Designing an antibody against a DUF397 protein

The target is a DUF397 domain-containing protein from Actinomycetes, possibly one domain of a longer chain.

Target sequence: MAPTATPRSVFTDWFRSTRSNNGNQCVEVRFDGDAVLIRDSKYRRDPAHRPADEPIITVTAREWSAFLDALRTAHRSPGALTASTAADGHTTLRHGTTVLRYTPPEWDAFLLGVHDGEFDRTALTV

Starting antibody Fv: VH: QVQLVQSGAEVKKPGASVKVSCKAFGYTFTDDYMHWVRQAPGQGLEWVGWIDPENGGANYAQKFQGRVTMTRDTSISTAYMELSRLRSDDTAVYYCARSEDYSSTFFIWGQGTMVTVSS VL: DIQMTQSPSSVSASVGDRVTIACRASESVVKLLNWYQQRPGKAPQLLIYAASKRASGVPSRFSGSGSGTDFTLTINSLQPEDFATYYCQQAFSYRPTFGGGTKLEIK

Structure prediction before any mutation:
Amino acid sequence: MAPTATPRSVFTDWFRSTRSNNGNQCVEVRFDGDAVLIRDSKYRRDPAHRPADEPIITVTAREWSAFLDALRTAHRSPGALTASTAADGHTTLRHGTTVLRYTPPEWDAFLLGVHDGEFDRTALTV
Amino acid sequence: QVQLVQSGAEVKKPGASVKVSCKAFGYTFTDDYMHWVRQAPGQGLEWVGWIDPENGGANYAQKFQGRVTMTRDTSISTAYMELSRLRSDDTAVYYCARSEDYSSTFFIWGQGTMVTVSS
Amino acid sequence: DIQMTQSPSSVSASVGDRVTIACRASESVVKLLNWYQQRPGKAPQLLIYAASKRASGVPSRFSGSGSGTDFTLTINSLQPEDFATYYCQQAFSYRPTFGGGTKLEIK
């Protein structure tokens, strides 16, 4: 009756593109089962910021995969996770009411990592 | 049917300004960036800048910084490019082109507006 | 800004020929490289995006390849309507830039 197969789950700590030269100014991603979490490493550099208030975008693995494919082909994302460029060159990453802003160097390093496959979710057992 | 329709040809003297319009049809004007690209006679394509129609924010190529202003009127789905202190080498066809948000892929182009700067 | 260099600046070819046009970026644009076709007196039209994907309605004789800094546009079995100018354009940066163009002429 109950299925014996379960979906693959991937768990990581926070990571960033290997192309980033500044760990304090980067797009950071964490895989947590079927969820993908995105944050801005700059948030935690401000001592006035509370960890409980940190804006974190959470998407499904399916939404994440679609978003990465859109970035690789320069298409608009088909889902709720979107990126847009402000007049000053910052990228605004939005999901619902949660917004993260990245400088051009941060976003460029993320894109290089995306095209290198660094943010693709995989579930492998060794 | 998505299209961009531009204003007609202009003849200007050096030192004047020109304002070219681009009216959008068939999509939500504020969803996508509007780019401007120019082409001098017999020359290649040259990016001038973009405007975000939702908030009016704009970014310009370095060589046009200080001489170009991009604006829009969302009530009539129209983008504008104004170029001041015109010189003879500003003689070109000026195109508007639509791209998606952060993407700079120009799927739809206006028909072009010839601007001639002559003494 | 990222500089785009096309070569050759012009090429003469006959109907049925295979033509290859090169585009080089001054720094990596990954696969975010577009090609446009412009016929005389007309606005440019998107031909290839994301280095290798054909825009809607573009014939299969057009193909693009490359990644990083070096890209090519290939036209197999040239047709009379293909005699035009071709431009590459990087879409990696929020400030896009074009190559200088390649004029494809009959003969």
């Amino acid at each position: 009756m109950a299925p014996t197969a379960t979906p693959r789950s991937v768990f990581t700590d926070w990571f960033r593109s290997t192309r980033s030269n500044n760990g304090n100014q980067c797009v950071e991603v964490r895989f947590d089962g079927d969820a993908v979490l995105i944050r801005d490493s700059k948030y935690r550099r401000d001592p006035a910021h509370r960890p409980a208030d940190e804006p974190i975008i959470t998407v499904t693995a399916r939404e994440w995969s679609a978003f990465l494919d859109a970035l690789r082909t320069a298409h608009r994302s088909p889902g709720a996770l979107t990126a847009s460029t402000a007049a000053d060159g910052h990228t605004t990453l939005r999901h619902g009411t949660t917004v993260l802003r990245y400088t051009p160097p941060e976003w460029d390093a993320f894109l290089l990592g995306v095209h290198d496959g660094e943010f693709d979710r995989t579930a492998l057992t060794v | 049917q998505v299209q961009l329709v531009q204003s007609g040809a202009e003849v200007k003297k050096p030192g004047a300004s020109v304002k070219v319009s681009c009216k959008a049809f068939g999509y939500t004007f504020t969803d996508d960036y509007m780019h401007w690209v120019r082409q001098a006679p017999g020359q290649g394509l040259e990016w001038v800048g973009w405007i975000d129609p939702e908030n009016g924010g704009a970014n310009y190529a370095q060589k046009f910084q200080g001489r170009v202003t991009m604006t829009r009127d969302t009530s009539i789905s129209t983008a504008y490019m104004e170029l001041s202190r015109l010189r003879s080498d500003d003689t070109a066809v000026y195109y508007c082109a639509r791209s998606e948000d952060y993407s700079s892929t120009f799927f739809i182009w206006g028909q072009g507006t010839m601007v001639t700067v002559s003494s | 800004d990222i500089q785009m260099t096309q070569s050759p600046s012009s090429v003469s070819a006959s109907v049925g020929d295979r033509v290859t046009i090169a585009c080089r970026a001054s720094e990596s644009v990954v696969k975010l490289l577009n090609w446009y076709q412009q016929r005389p007196g007309k606005a440019p039209q998107l031909l290839i995006y994301a280095a290798s994907k054909r825009a809607s309605g573009v014939p299969s004789r057009f193909s693009g390849s490359g990644s990083g800094t070096d890209f090519t546009l290939t036209i197999n079995s040239l047709q009379p309507e293909d005699f035009a100018t071709y431009y590459c354009q990087q879409a990696f940066s929020y400030r896009p830039t074009f190559g200088g163009g390649t004029k494809l002429e009959i003969k």

The target site spans a helix and loop from Ala70 to Ser77, strands and a turn from Ala83 to Thr91, and a helical face from Pro104 to His115. Antibody residues carry VH or VL and are numbered sequentially along each chain; unprefixed residues belong to the target. Every structure and outcome here comes from computation, not measurement.

Problem: What does VH Phe107Val do in CDR-H3?

Solution: It scores far below the starting design, which remains the running best. The phenylalanine rests against His75. Losing that contact may matter, but the candidate has no reliable modelled placement to confirm it.

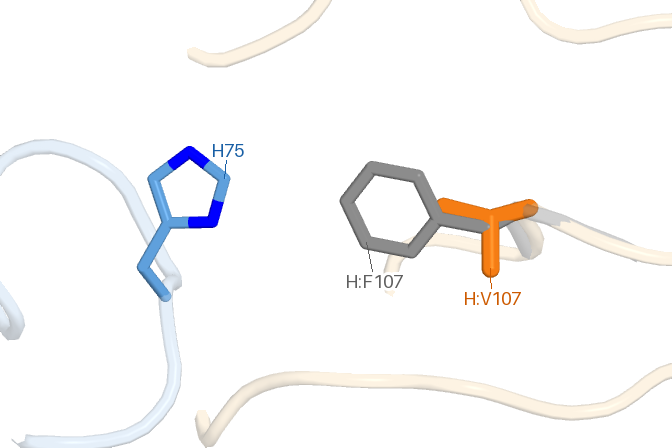
VH Phe107Val near His75, overlaid on the earlier pose, with the old side chain gray, the new orange and the target blue. The close-ups each come from a single predicted structure, whose polar contacts are dashed; a bond that most other predictions lack is treated as absent in the text.

Problem: How does VH Asp101Phe fare in the same loop?

Solution: Predicted affinity is lower. Phenylalanine cannot reproduce the aspartate's salt bridge to Arg76, a plausible cause, although the new binding geometry is uncertain.

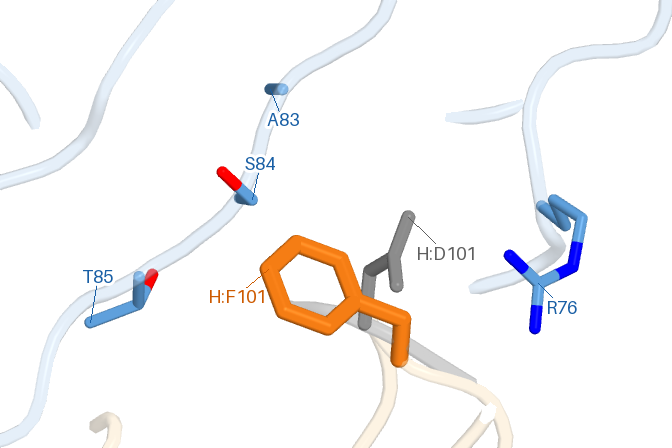
VH Asp101Phe with Arg76, Ala83, Ser84 and Thr85.

Problem: What about VH Gly57Thr in CDR-H2?

Solution: The predicted effect is strongly negative. Glycine only grazes Ala87, and the model cannot place the candidate reliably. Perhaps the loop needs glycine's small size or backbone freedom.

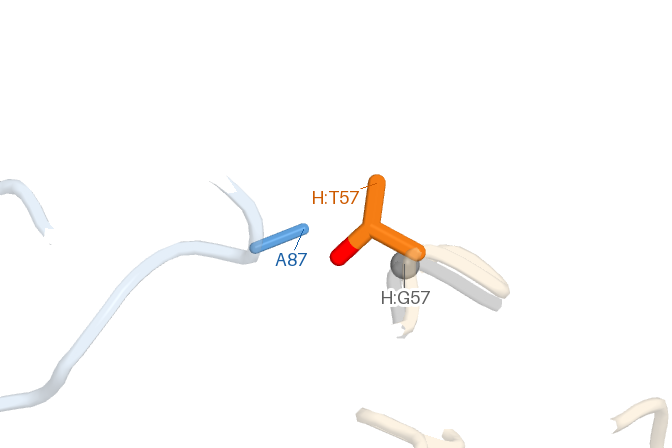
VH Gly57Thr near Ala87, overlaid on the earlier pose.

Problem: What follows from VH Ser103His in CDR-H3?

Solution: The candidate scores above the start and becomes the running best. Histidine stays against Ala74 but gives up serine's hydrogen bond to its backbone. Meanwhile VH Glu100 gains a hydrogen bond to His75, and VH Tyr102 both touches and hydrogen-bonds to Trp107, so the benefit may come through neighbours.

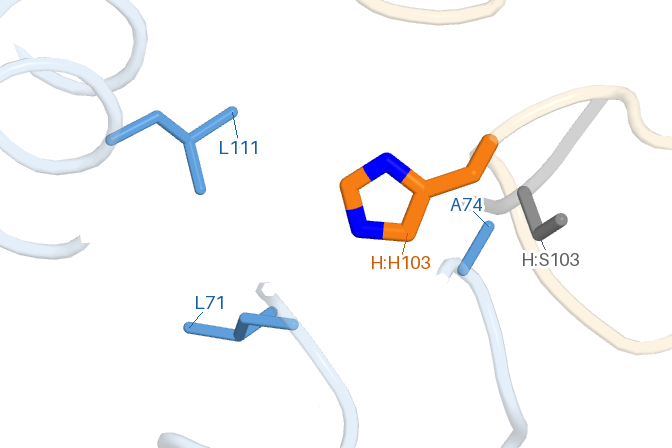
VH Ser103His with Leu71, Ala74 and Leu111.

Problem: How does CDR-H1 respond to VH Tyr33Lys?

Solution: Predicted affinity is higher, and lysine is kept. It preserves tyrosine's hydrogen bond to the Thr85 backbone and adds packing there, perhaps through its long aliphatic stem. VH Glu100 loses its bond to His75, apparently an affordable cost.

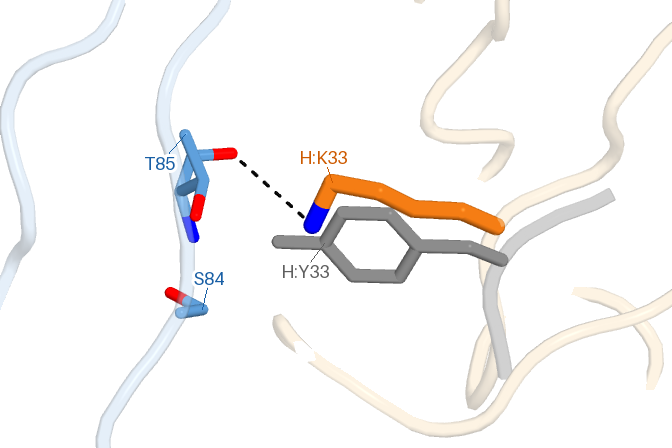
VH Tyr33Lys with Ser84 and Thr85.

Problem: What does VH Asp101Val do?

Solution: By the model, this candidate is less likely to bind than the running best. Valine touches Arg76 without pairing with its charge. CDR-H3 gains contacts at Phe67, Ala70 and Leu71, but these seemingly fail to offset the missing salt bridge and reduced packing at Thr85 and Ala74.

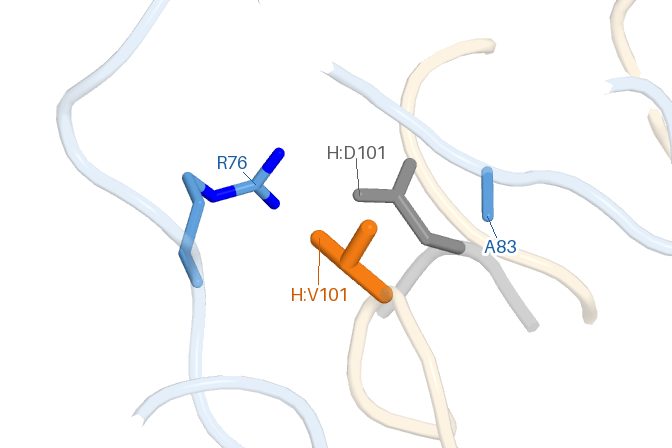
VH Asp101Val with Arg76 and Ala83.

Problem: And VL Lys53Arg, in CDR-L2?

Solution: It scores about level with the running best and is not adopted. Both long, positive side chains lie against Thr73, suggesting they do the same job.

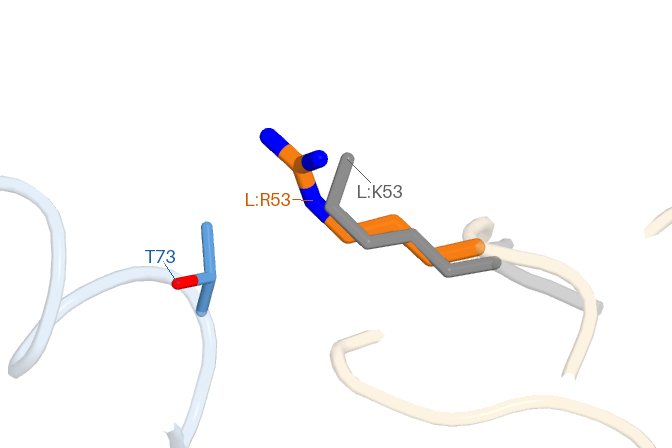
VL Lys53Arg beside Thr73.

Problem: What happens with VH Tyr102Ile in CDR-H3?

Solution: The predicted effect is positive, and isoleucine carries forward. It retains contact with Ala83 and Ser84 while releasing Leu71, and VL Leu32 shifts from Ala74 to Leu111. A smaller hydrophobic side chain may fit this strand more comfortably.

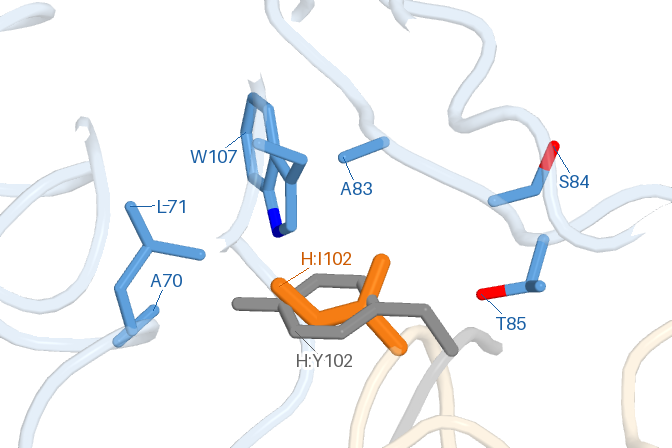
VH Tyr102Ile with Leu71, Ala83, Ser84 and Trp107.

Problem: How does VH Asp32Tyr/Asp101Val/His103Gln fare, across CDR-H1 and CDR-H3?

Solution: It scores below the running best. Tyrosine replaces a salt bridge to Arg76 with packing. At VH 101, where aspartate by now only brushes the target, valine meets Ser84 and forms a backbone hydrogen bond with Thr85. Glutamine trades histidine's Leu71 packing for bonds to the Leu71 and Ala74 backbones. Losing negative charge near Arg76 may outweigh these bonds, but no substitution is isolated.

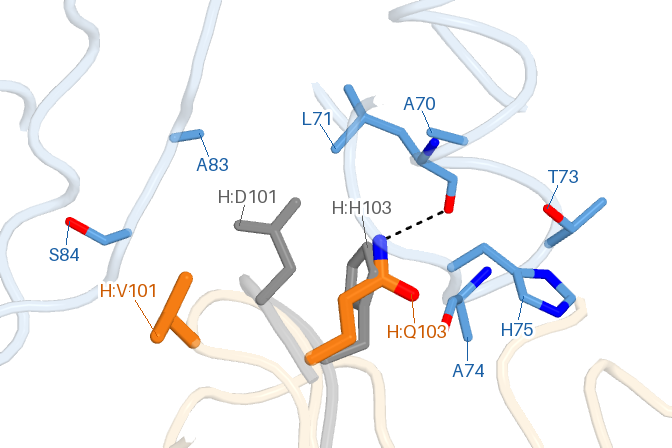
VH Asp101Val/His103Gln with Leu71, Ala74, His75 and Ser84.

Problem: What comes of VH Ser99Ala/Phe107Asp in CDR-H3, together with VL Lys53Arg?

Solution: Predicted affinity is higher, and all three join the running best. Neither new VH residue holds a steady target contact; the serine has none either, and the phenylalanine by now only skims Ala74 and His75. The arginine keeps the Thr73 contact. Elsewhere VH Asp101 gains a hydrogen bond to the Thr85 backbone, while VL Leu32 leaves Leu111. The loop may settle differently, but credit belongs to the combination.

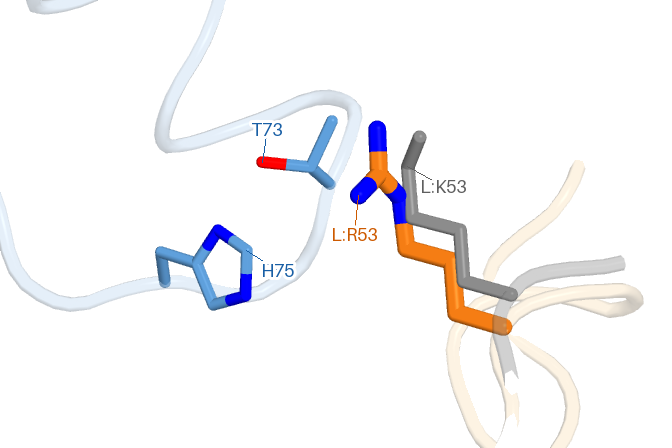
VL Lys53Arg with Thr73 and His75.

Problem: In this setting, what does VH Asp101Leu do?

Solution: Predicted affinity is far lower. Leucine still meets Ser84, but the hydrogen bond to Thr85 disappears. New contacts from VH Asp31 to Arg76 and VL Leu32 to Ala74 do not rescue it, suggesting that this position needs polarity.

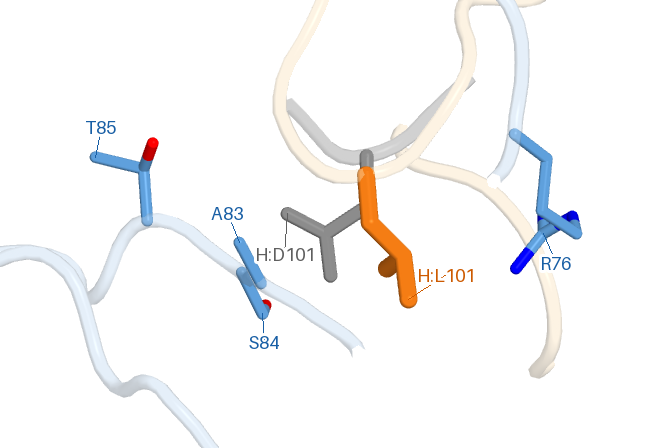
VH Asp101Leu with Arg76, Ala83, Ser84 and Thr85.

Problem: Where does VH Ala58Trp/Glu100Leu/Ile102Tyr land, spanning CDR-H2 and CDR-H3?

Solution: It scores far below the running best. Tryptophan, like alanine, hardly reaches Ala87. Leucine lies against Ala74 and His75, abandoning glutamate's packing and hydrogen bond at Arg76, while tyrosine exchanges isoleucine's Trp107 contact for Leu71. His75 also loses its hydrogen bonds with VH His103 and VL Tyr49. Disruption of this polar network is a likely cause, though the blame cannot be divided.

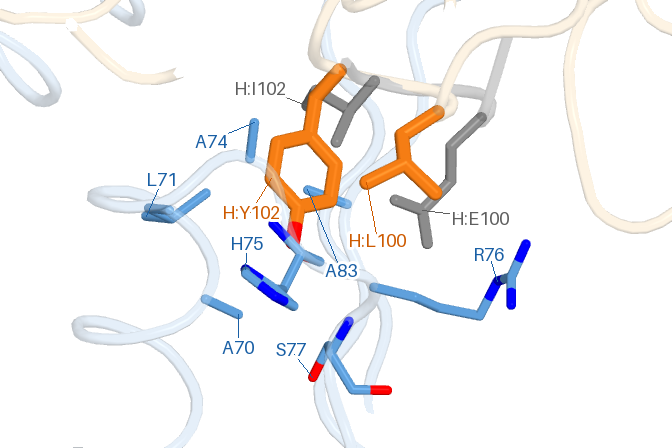
VH Glu100Leu/Ile102Tyr with Leu71, Ala74, His75, Arg76 and Ala83.

Problem: What about VH Ala58Leu alone?

Solution: The predicted effect is negative. Either side chain makes only marginal contact with Ala87, so the contacts leave this result unexplained.

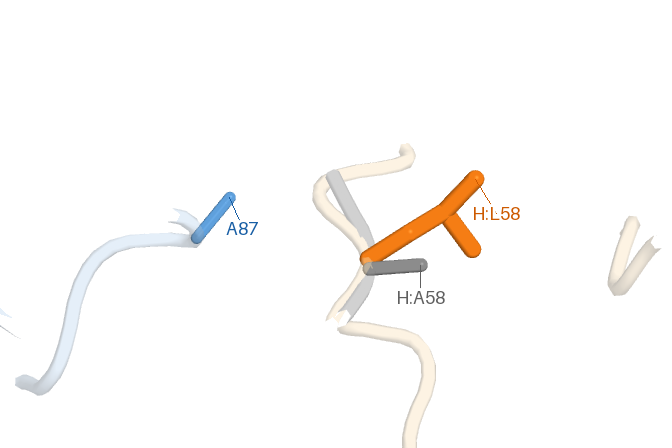
VH Ala58Leu beside Ala87.

Problem: How does VL Lys31Gln fare in CDR-L1?

Solution: Predicted affinity is essentially unchanged, and lysine stays. Both residues merely graze His115, so the charge here probably matters little.

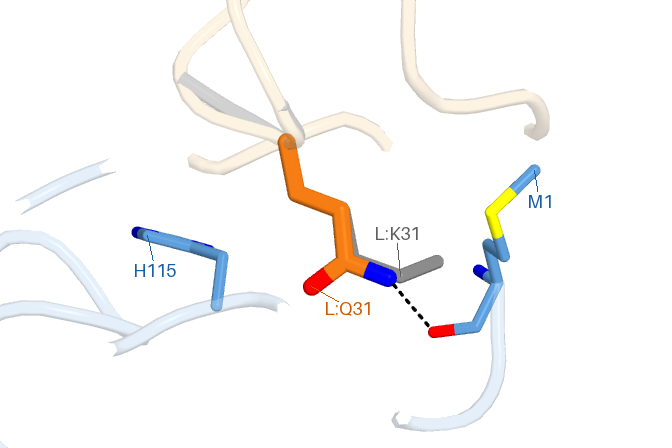
VL Lys31Gln with Met1 and His115.

Problem: What results from VH Lys33Tyr/Asp101Leu/His103Asn?

Solution: The candidate is much less likely to bind, by the model. Tyrosine preserves lysine's Thr85 contacts, but leucine loses aspartate's hold on Ser84 and Thr85. Asparagine keeps only Ala74 of histidine's partners, and VL Tyr49 loses its bond to His75. VH Asp31 and VH Glu100 gain contacts at Arg76 and His75, respectively. Since the leucine alone causes a large predicted drop, the other two substitutions cannot be judged here.

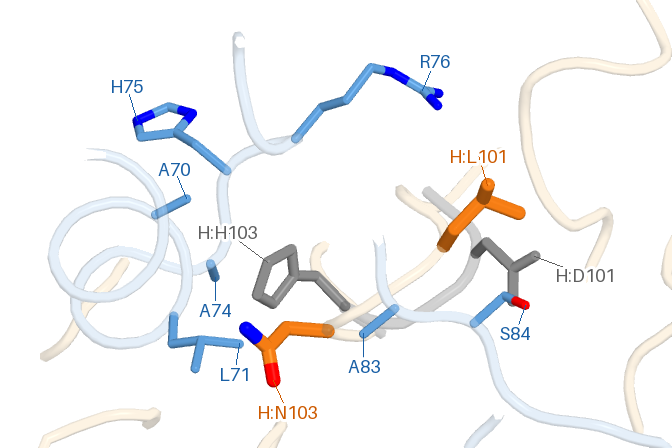
VH Asp101Leu/His103Asn with Leu71, Ala74, His75, Arg76 and Ser84.

Problem: What does VL Tyr94Gln do in CDR-L3?

Solution: It scores below the running best. Glutamine keeps the Thr85 and Gly89 contacts and adds hydrogen bonds to the Gly89 backbone and Thr91, but no longer reaches Pro104. Aromatic rings stack well on proline, which may be worth more than those bonds.

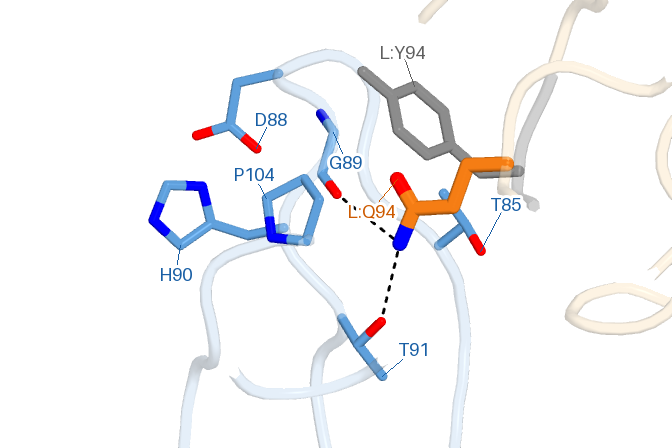
VL Tyr94Gln with Thr85, Gly89, Thr91 and Pro104.

The best design overall carries VH Tyr33Lys/Ser99Ala/Tyr102Ile/Ser103His/Phe107Asp and VL Lys53Arg. It scores far above the start, with a confidently predicted interface.

Final sequence: VH: QVQLVQSGAEVKKPGASVKVSCKAFGYTFTDDKMHWVRQAPGQGLEWVGWIDPENGGANYAQKFQGRVTMTRDTSISTAYMELSRLRSDDTAVYYCARAEDIHSTFDIWGQGTMVTVSS VL: DIQMTQSPSSVSASVGDRVTIACRASESVVKLLNWYQQRPGKAPQLLIYAASRRASGVPSRFSGSGSGTDFTLTINSLQPEDFATYYCQQAFSYRPTFGGGTKLEIK

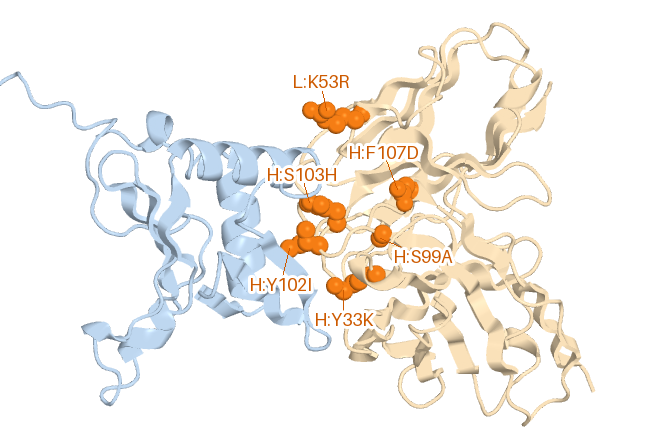
The final complex, with the target pale blue, the antibody pale orange and substituted side chains as orange spheres.

What, then, does this target want? Around Ala74 to Arg76, the predictions favor a polar network: VH Asp32 pairs with the arginine, VH Glu100 and VH His103 bond to the backbone, and framework VL Tyr49 bonds to His75. Along the strand they favor VH Lys33 and VH Asp101 at Thr85, with a compact hydrophobic VH Ile102 against Ala83 and Trp107, and an aromatic VL Tyr94 reaching Pro104. VH Trp50 and VH Asn59 hold the Ala87 region, while VL Val30, VL Leu32 and VL Phe92 cover the helical face, though none of these five is varied.

The predictions disfavor hydrophobic replacements at VH 101 and the larger residues tried at VH 57 and VH 58. VH 107 calls for caution, since valine alone fares poorly while aspartate succeeds in a later combination. Extra hydrogen bonds are not automatically favored when they come at the expense of a salt bridge or aromatic packing.